# Mutating an antibody Fv against a bacterial acylphosphatase

The target is an acylphosphatase from Pseudomonadota, a small enzyme of a family that hydrolyzes acyl phosphates. The sequence used here may be one domain of the full protein.

Target sequence: MEIRHLIITGRVQGVCYRASMTQEAQRLGVTGWVRNRHDGSVEAMIAGAPEAVAAQIAWSRSGPPAARVEQVAVEPGEGEYIGFTQLPTA

The site spans helix and strand. The target's helices contribute E24, R27, L28, E51, A54, A55, I57, A58, W59, R61 and S62, and its strands contribute R4, V69, E70, Q71, A73 and V74.

The binder is a 226-residue antibody Fv: VH: QVQLVQSGAEVKKPGASVKVSCKAFGYTFTFYLIHWVRQAPGQGLEWVGWIIVNFGNTNYAQKFQGRVTMTRDTSISTAYMELSRLRSDDTAVYYCARADVIYDVLDIWGQGTMVTVSS VL: DIQMTQSPSSVSASVGDRVTIACRASESISSYLNWYQQRPGKAPQLLIYAASSLQSGVPSRFSGSGSGTDFTLTINSLQPEDFATYYCQQNYELPFTFGGGTKLEIK

Here is the predicted structure of the unmutated complex.
């Protein structure tokens, strides 16, 4: 079981990033959450099998078609999650 | 055992295109990114772009946007870089390099492909 | 784009010497700084990632330090195989950029 914290920067808000990430997480069997941040970045916590988490991170480096991802910062994560949810902007 | 093997040297005229291949051995090709980096004779390293092997998505440095296309064929574990409308200042060694998705650092490099553009 | 400036552009040293190479980023890149070694006629090889983490198989005489904008590569007790060109590279944001290189030559 792998848990990672992501900070995603670039043109990543207002482009369906969170919805698309949620859909991909469901397809991969990844749990956790995603939210916008007030600074314009997207933040996520992702948990799952090592291969599923790796695939989610790879997807995140491109995002949905309308996104322009400049960086995905990947750090160790923590917590236990059921499902994958969108959280309020923080 | 883990290695990237690139296609051989190419000589081209200005205005032509070149397609360089990069075949992966000894690891699961779809778990990584492939970056392309070039080096003009006697000069430093310049990042051209990357491809996310699993999904096929790409990102190119702005100076190559519109002239470079990066692709892959996962069935033969091979990445490609095609550069069009060649000019003399495209003369360089072109390297492919793999990167894991977590750190995105270039841990394995191909041997390089010399591309010479001369009139 | 983030500019990476290396100094010196070349350095002459003897086997056994200690050498320090500097790399400066035009804006903060946190610790997203990598070092590569390139021997003549060969592809680059990863030495250090995340500013200070040694790649597997790299001798402990190599070390990296710094964060933000100022970084150094230190080679303790130079060996004959260390005479090469060294590049820093930021992977903080796209496009990734390299320093101009530092050529380490036998004195």
């Amino acid at each position: 079981m792998e848990i990672r914290h992501l900070i995603i920067t670039g043109r990543v808000q207002g482009v369906c990033y969170r919805a698309s990430m949620t859909q991909e997480a469901q397809r991969l069997g990844v749990t956790g959450w995603v939210r916008n941040r007030h600074d314009g970045s997207v933040e996520a916590m992702i948990a799952g099998a090592p291969e599923a988490v790796a695939a989610q991170i790879a997807w995140s480096r491109s995002g949905p078609p309308a996104a322009r991802v400049e960086q995905v910062a990947v750090e160790p994560g923590e917590g236990e999650y059921i499902g994958f949810t969108q959280l309020p902007t923080a | 055992q883990v290695q990237l093997v690139q296609s051989g040297a190419e000589v081209k005229k200005p205005g032509a295109s070149v397609k360089v291949s990069c075949k992966a051995f000894g690891y699961t090709f779809t778990f990584y990114l492939i970056h392309w980096v070039r080096q003009a004779p006697g000069q430093g390293l310049e990042w051209v772009g990357w491809i996310i092997v699993n999904f096929g998505n790409t990102n190119y440095a702005q100076k190559f946007q519109g002239r470079v296309t990066m692709t892959r064929d996962t069935s033969i574990s091979t990445a490609y870089m095609e550069l069009s409308r060649l000019r003399s200042d495209d003369t360089a060694v072109y390297y492919c390099a793999r990167a894991d998705v977590i750190y995105d650092v270039l841990d394995i490099w191909g041997q390089g492909t010399m591309v010479t553009v001369s009139s | 784009d983030i500019q990476m400036t290396q100094s010196p552009s070349s350095v002459s040293a003897s086997v056994g010497d200690r050498v320090t190479i500097a790399c400066r980023a035009s804006e903060s890149i946190s610790s997203y700084l990598n070092w590569y070694q390139q021997r003549p006629g060969k592809a680059p090889q990863l030495l250090i990632y995340a500013a200070s983490s040694l790649q597997s198989g790299v001798p402990s005489r190599f070390s990296g330090s710094g964060s933000g904008t100022d970084f150094t590569l230190t080679i303790n007790s130079l060996q004959p195989e260390d005479f090469a060109t060294y590049y820093c590279q930021q992977n903080y944001e796209l496009p990734f950029t390299f320093g101009g290189g530092t050529k380490l030559e036998i004195k």

Binder residues are marked HC for the heavy chain or LC for the light chain, and unmarked residues belong to the target. Numbering runs sequentially along each chain and follows no antibody scheme. All structures and effects on binding here are computed, not measured.

In the starting model, HC I52, HC F55 and HC N57 of CDR-H2 lie along the target helix from A58 to S62. HC V101, HC I102 and HC D104 of CDR-H3 gather around R61, while LC Y92, LC E93 and LC L94 of CDR-L3 meet the strand at E70 and Q71. Each step makes one mutation in the baseline, meaning the best design so far, and is compared with it.

## Step 1: HC L33F

HC L33F is predicted to be strongly unfavorable for binding. HC L33, in CDR-H1, only grazes R61, and with phenylalanine there the complex cannot be modelled reliably. The ring may be too bulky for the space beside R61, though no contacts confirm this. The baseline keeps leucine.

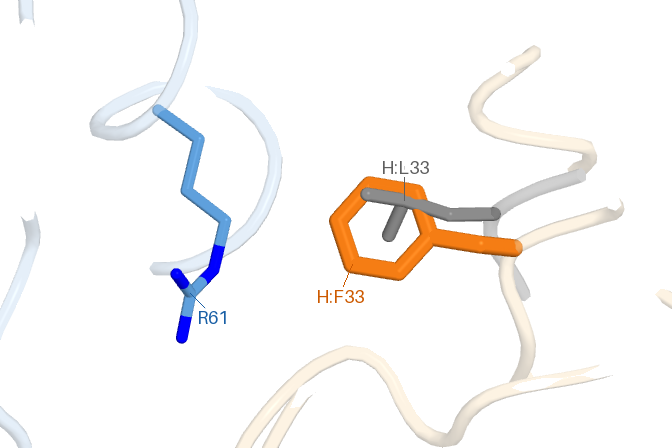
HC L33F beside target R61, with the old side chain in gray, the new one in orange and the target in blue. Dashes in these pictures mark polar contacts in a single prediction; the text counts only contacts that most of the models share.

## Step 2: HC F55R

The HC F55R variant's predicted affinity sinks below the baseline. HC F55, in CDR-H2, rests against A58 and W59, whereas the arginine variant finds no dependable position on the target. A flexible, charged side chain is probably a poor substitute for a ring on this nonpolar patch. The mutation is dropped.

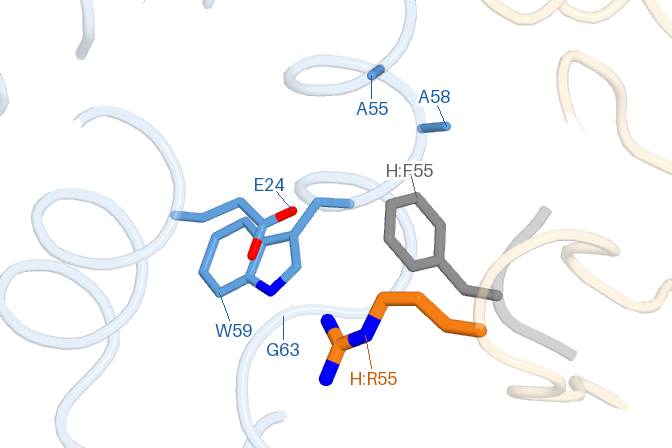
HC F55R with target E24, A55, A58, W59 and G63.

## Step 3: HC F55Y

When introduced into this binder, HC F55Y is predicted to improve binding. The phenylalanine touches A58 and W59. The tyrosine stays against W59 and also reaches E24, lying against it and forming a hydrogen bond. The added hydroxyl seems to suit a spot where a nonpolar patch borders a carboxylate. This variant becomes the baseline.

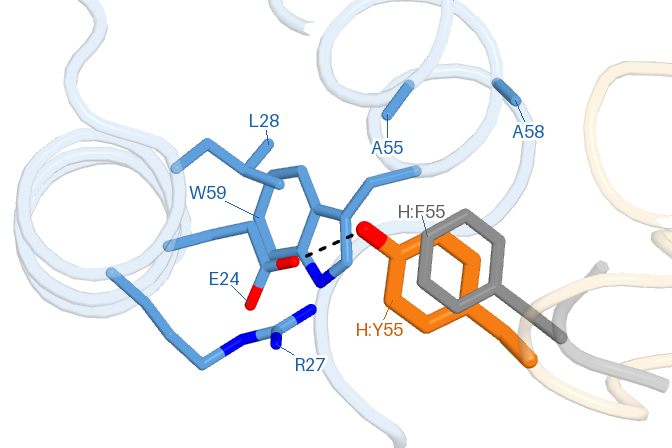
HC F55Y among target E24, R27, L28, A55, A58 and W59.

## Step 4: HC I52V

HC I52V is expected to make the Fv a much looser binder than the baseline. HC I52, in CDR-H2, sits against A58, R61 and S62. Valine is only one carbon smaller, yet the variant's placement becomes uncertain, which suggests that the full length of isoleucine is needed to fill this space. Isoleucine stays.

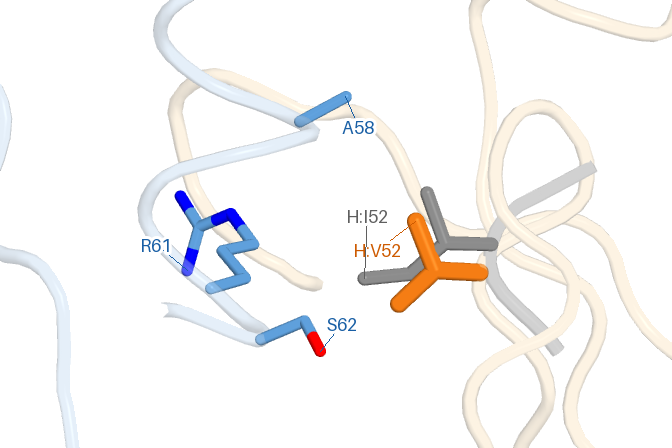
HC I52V facing target A58, R61 and S62.

## Step 5: HC F31Y

HC F31Y is computed to be roughly neutral for binding. In the current baseline, HC F31 of CDR-H1 leans on E51, and tyrosine does the same. The hydroxyl gains no hydrogen bond to the target, so a nearby glutamate does not guarantee a benefit from this swap. The baseline is unchanged.

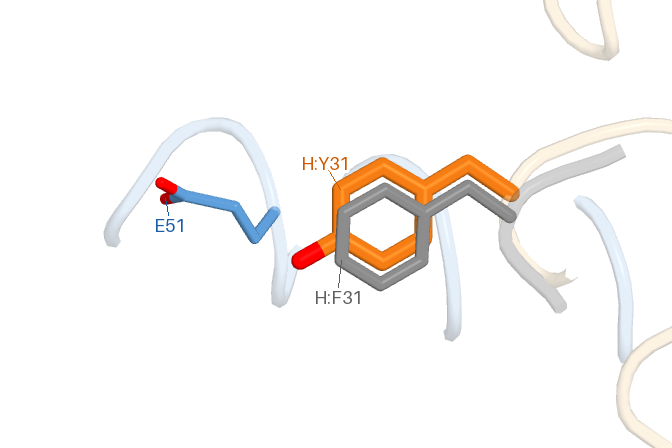
HC F31Y next to target E51.

## Step 6: HC I52M

The HC I52M variant's modelled affinity falls far below the baseline. Isoleucine's fit against A58, R61 and S62 gives way to a complex too uncertain to interpret. Methionine is nonpolar and similar in volume, but longer and unbranched, so shape probably matters here as well as hydrophobicity. The mutation is not kept.

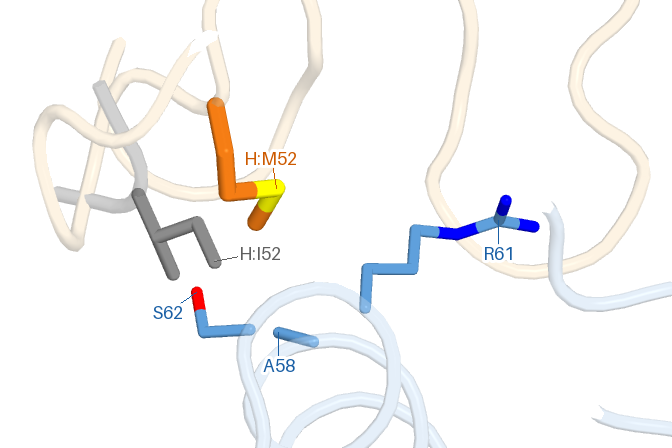
HC I52M with target A58, R61 and S62.

## Step 7: HC V101N

In this binder, HC V101N is predicted to impair binding. HC V101, in CDR-H3, nestles among A54, I57 and A58 while its backbone hydrogen-bonds to R61. Asparagine keeps the backbone bond and the A58 contact but loses A54 and I57. A polar amide appears ill suited to this aliphatic surface, and valine remains.

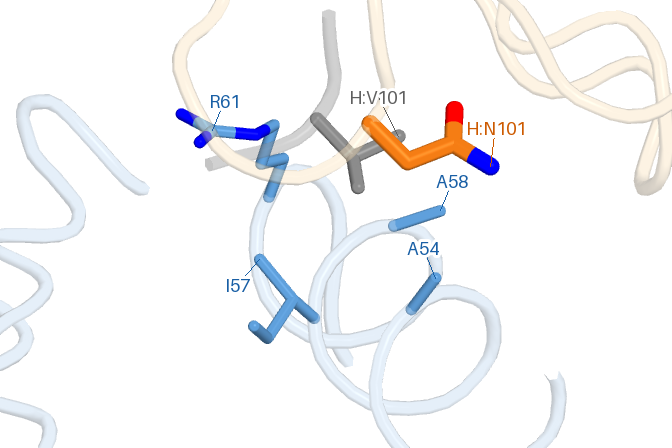
HC V101N with target A54, I57, A58 and R61.

## Step 8: HC I102L

HC I102L likely makes the Fv a looser binder, according to the prediction. HC I102, in CDR-H3, touches V74 and hydrogen-bonds to R61 through its backbone. Leucine makes neither contact and meets R4 instead, while neighboring HC V101 loses touch with A58. Moving the side chain's branch point may shift how the loop sits. The baseline keeps isoleucine.

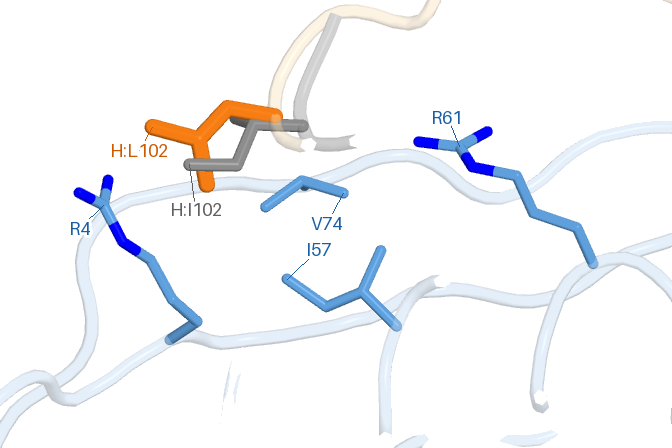
HC I102L among target R4, I57, R61 and V74.

## Step 9: HC I52K

HC I52K is predicted to be highly unfavorable for binding. No trustworthy arrangement replaces isoleucine's contacts with A58, R61 and S62. Lysine would bring a positive charge close to R61, but uncharged valine and methionine also fare badly, so loss of fit is the likelier common cause. The mutation is discarded.

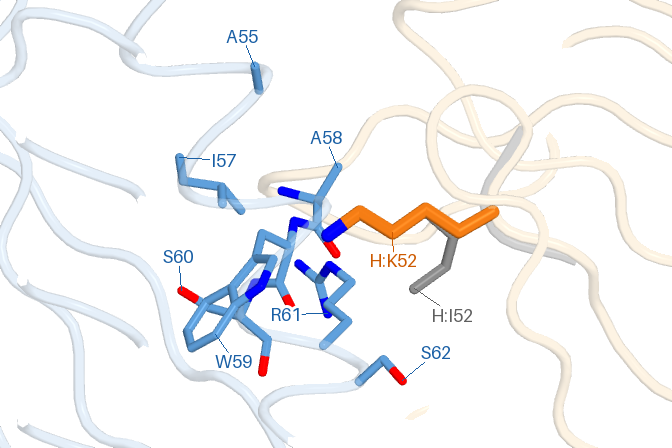
HC I52K laid onto the earlier design's pose, with target A55 and I57 through S62.

## Step 10: HC D104R

The HC D104R variant's computed affinity drops far below the baseline. HC D104, in CDR-H3, lies against R61 and forms a salt bridge with it. The variant has no well-defined binding mode, plausibly because it trades that attraction for a larger side chain that repels R61. Aspartate stays.

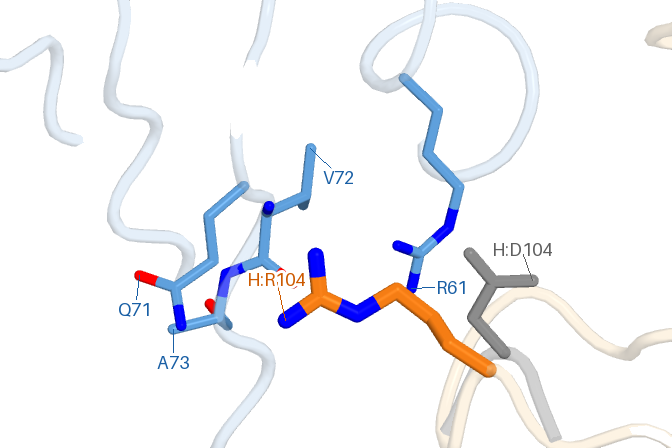
HC D104R laid onto the earlier design's pose, with target R61, Q71, V72 and A73.

## Step 11: LC E93R

Introducing LC E93R is predicted to improve binding greatly. LC E93, in CDR-L3, holds a negative charge close to that of E70, whereas arginine settles against E70. Elsewhere, LC L94 gains a packing contact with E70, and HC Y55 gains a hydrogen bond to the backbone of A55.

No salt bridge appears at LC R93, so the benefit probably comes from relieving repulsion and letting the interface close more snugly. The baseline now carries HC F55Y and LC E93R.

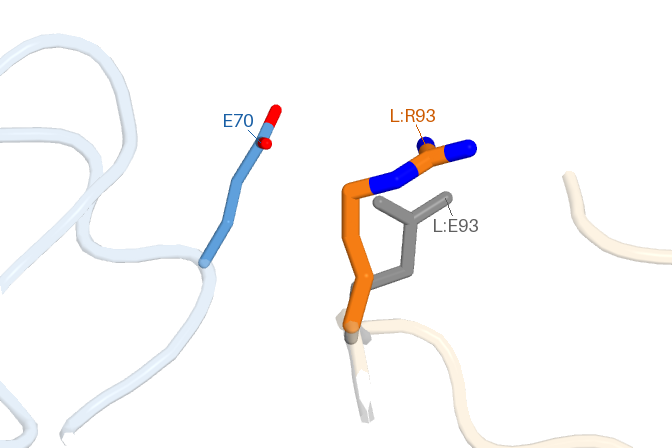
LC E93R beside target E70.

## Step 12: HC W50P

HC W50P is expected to loosen binding relative to the baseline. HC W50, in CDR-H2, just brushes R61, and proline makes no lasting contact with the target. A new hydrogen bond from HC N59 to the backbone of V69 does not compensate. The contacts explain little here, but replacing a large ring with a backbone-constraining proline may disturb the loop's support. Tryptophan is retained.

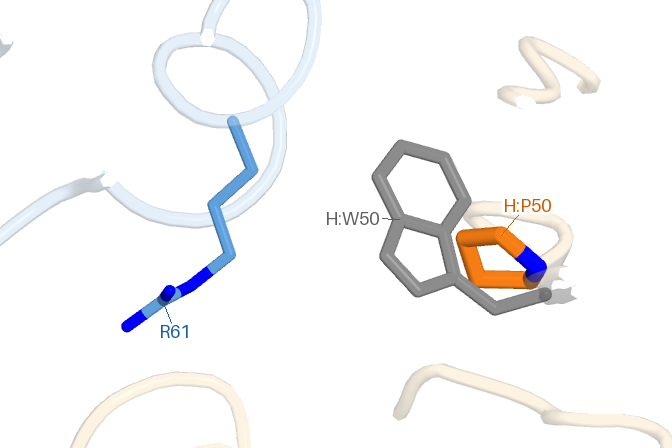
HC W50P near target R61.

## Step 13: HC N54L

HC N54L is computed to be favorable for binding. HC N54, in CDR-H2, hardly reaches A55, while leucine makes a packing contact with it. A nonpolar side chain presumably covers the alanine's methyl group better than an amide does. HC N54L joins HC F55Y and LC E93R in the baseline.

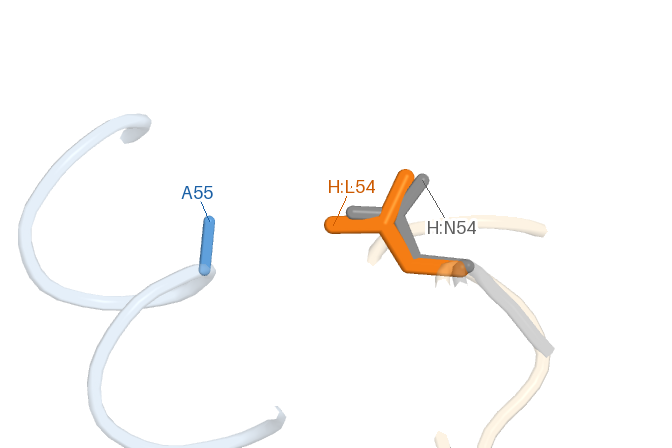
HC N54L next to target A55.

## Step 14: HC Y55W

The HC Y55W variant's predicted affinity sinks far below the baseline. By now HC Y55 lies against E24, A58 and W59 and hydrogen-bonds to E24 and the backbone of A55. Tryptophan touches the same side chains but loses the hydrogen bonds. This points to the hydroxyl as an important part of tyrosine's contribution, although the larger ring may also fit less well. Tyrosine stays.

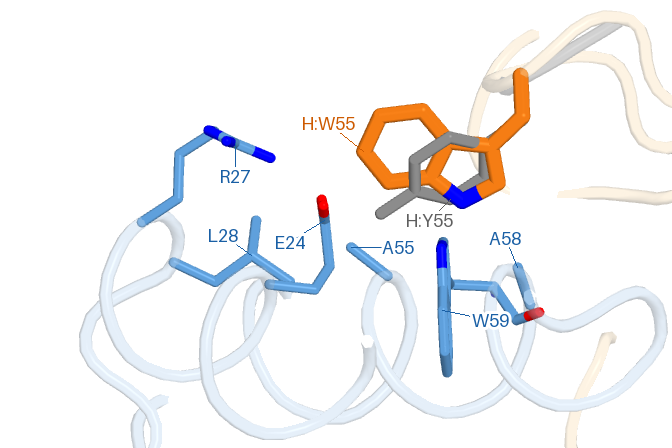
HC Y55W among target E24, R27, L28, A55, A58 and W59.

## Step 15: HC Y55V

Placed in this binder, HC Y55V is predicted to impair binding severely. Valine keeps neither tyrosine's packing nor its hydrogen bonds, and seems too short to reach the target. Farther away, HC D104 loses its packing against R61, and LC L94 loses its backbone hydrogen bond with E70. The tyrosine may therefore help seat the whole Fv, and the baseline keeps it.

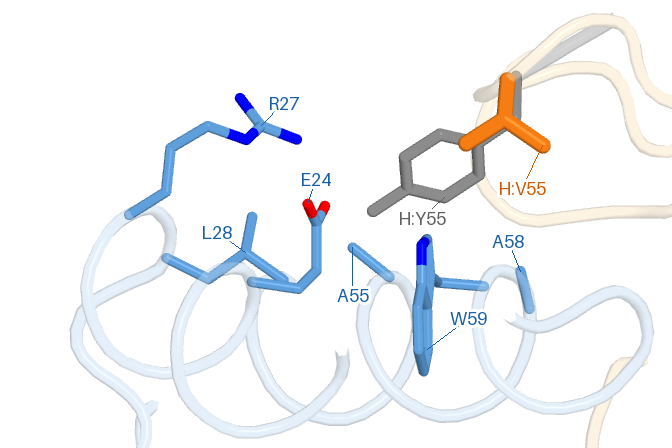
HC Y55V with target E24, R27, L28, A55, A58 and W59.

## Step 16: HC I102R

HC I102R is expected to leave the Fv about as tight a binder as the baseline. Arginine gives up isoleucine's contact with V74 but preserves the backbone hydrogen bond to R61. It adds a salt bridge with E2, a hydrogen bond to the backbone of P50 and contact with A54, while coming close to the like charge of R4.

These gains and costs apparently cancel. Keeping the R61 bond may be why arginine is tolerated where leucine is not. The baseline retains isoleucine.

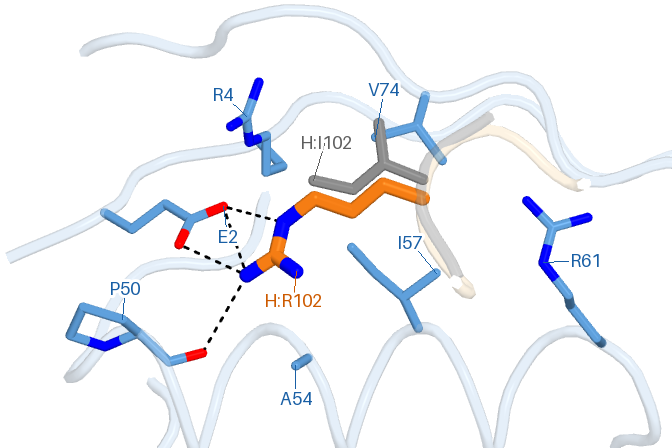
HC I102R with target E2, R4, P50, A54, I57, R61 and V74.

## Step 17: HC L33E

HC L33E is predicted to be very unfavorable for binding. In the current baseline, HC L33 rests against R61, and glutamate replaces that contact with a salt bridge. The contacts alone do not explain the loss. Burying another carboxylate may cost more than it returns when HC D104 already pairs with R61. Taken with the phenylalanine result, this suggests a position suited to a medium-sized nonpolar residue. Leucine remains.

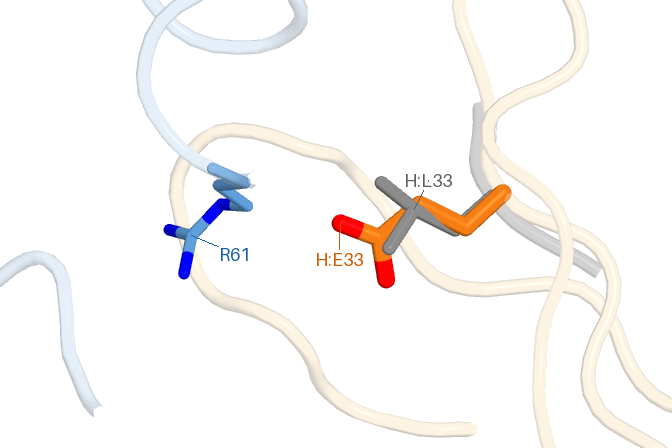
HC L33E beside target R61.

## Step 18: HC N57M

The HC N57M variant's computed affinity stays about level with the baseline. HC N57, in CDR-H2, touches S62 and hydrogen-bonds to it. Methionine loses that bond but lies against both S62 and W59, so the extra nonpolar contact seems to offset the polar loss. The mutation is not carried forward.

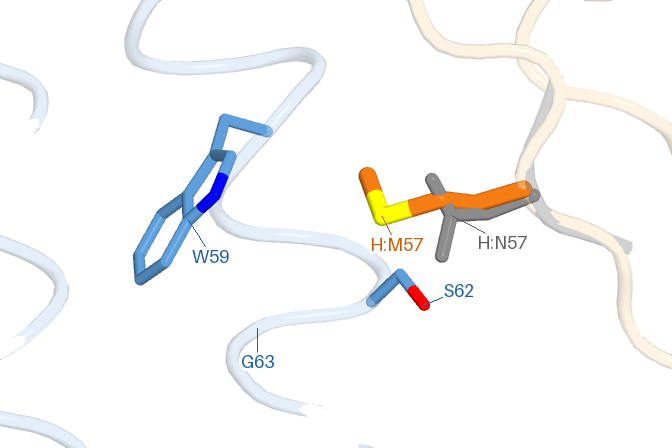
HC N57M with target W59, S62 and G63.

## The design with HC N54L, HC F55Y and LC E93R

The best design of the series carries these three mutations. It is predicted to bind far better than the start, and its interface is modelled with confidence.

Final sequence: VH: QVQLVQSGAEVKKPGASVKVSCKAFGYTFTFYLIHWVRQAPGQGLEWVGWIIVLYGNTNYAQKFQGRVTMTRDTSISTAYMELSRLRSDDTAVYYCARADVIYDVLDIWGQGTMVTVSS VL: DIQMTQSPSSVSASVGDRVTIACRASESISSYLNWYQQRPGKAPQLLIYAASSLQSGVPSRFSGSGSGTDFTLTINSLQPEDFATYYCQQNYRLPFTFGGGTKLEIK

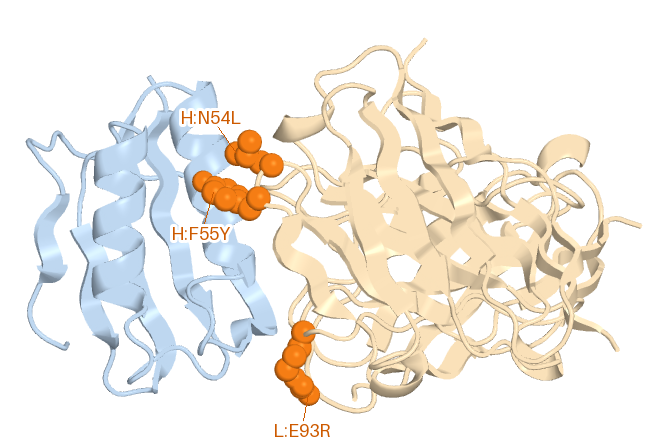
The whole final complex, with the target in pale blue, the binder in pale orange and the side chains that differ from the start as orange spheres.

## What this target wants from a binder

The predictions favor an interface built around R61 and its helix. HC D104 supplies the opposite charge, the backbones of HC V101 and HC I102 supply hydrogen bonds, and HC L33 and HC I52 flank the arginine with aliphatic side chains. The nearby alanines favor nonpolar partners, with valine at HC 101 against A54 and A58 and leucine at HC 54 against A55.

At HC 55 the predictions favor tyrosine, whose ring covers A58 and W59 while its hydroxyl reaches E24 and the A55 backbone. On the strand, LC Y92 and LC L94 make backbone hydrogen bonds to Q71 and E70, and arginine is much preferred to glutamate at LC 93. There is some latitude elsewhere, since tyrosine at HC 31, methionine at HC 57 and arginine at HC 102 each leave predicted binding about the same.

The predictions argue against an acid facing E70, a base at HC 104, an amide at HC 101, proline at HC 50, and a ring or an acid at HC 33. They also warn against assuming that similar residues are interchangeable: valine or methionine at HC 52, leucine at HC 102 and tryptophan at HC 55 all lower predicted binding.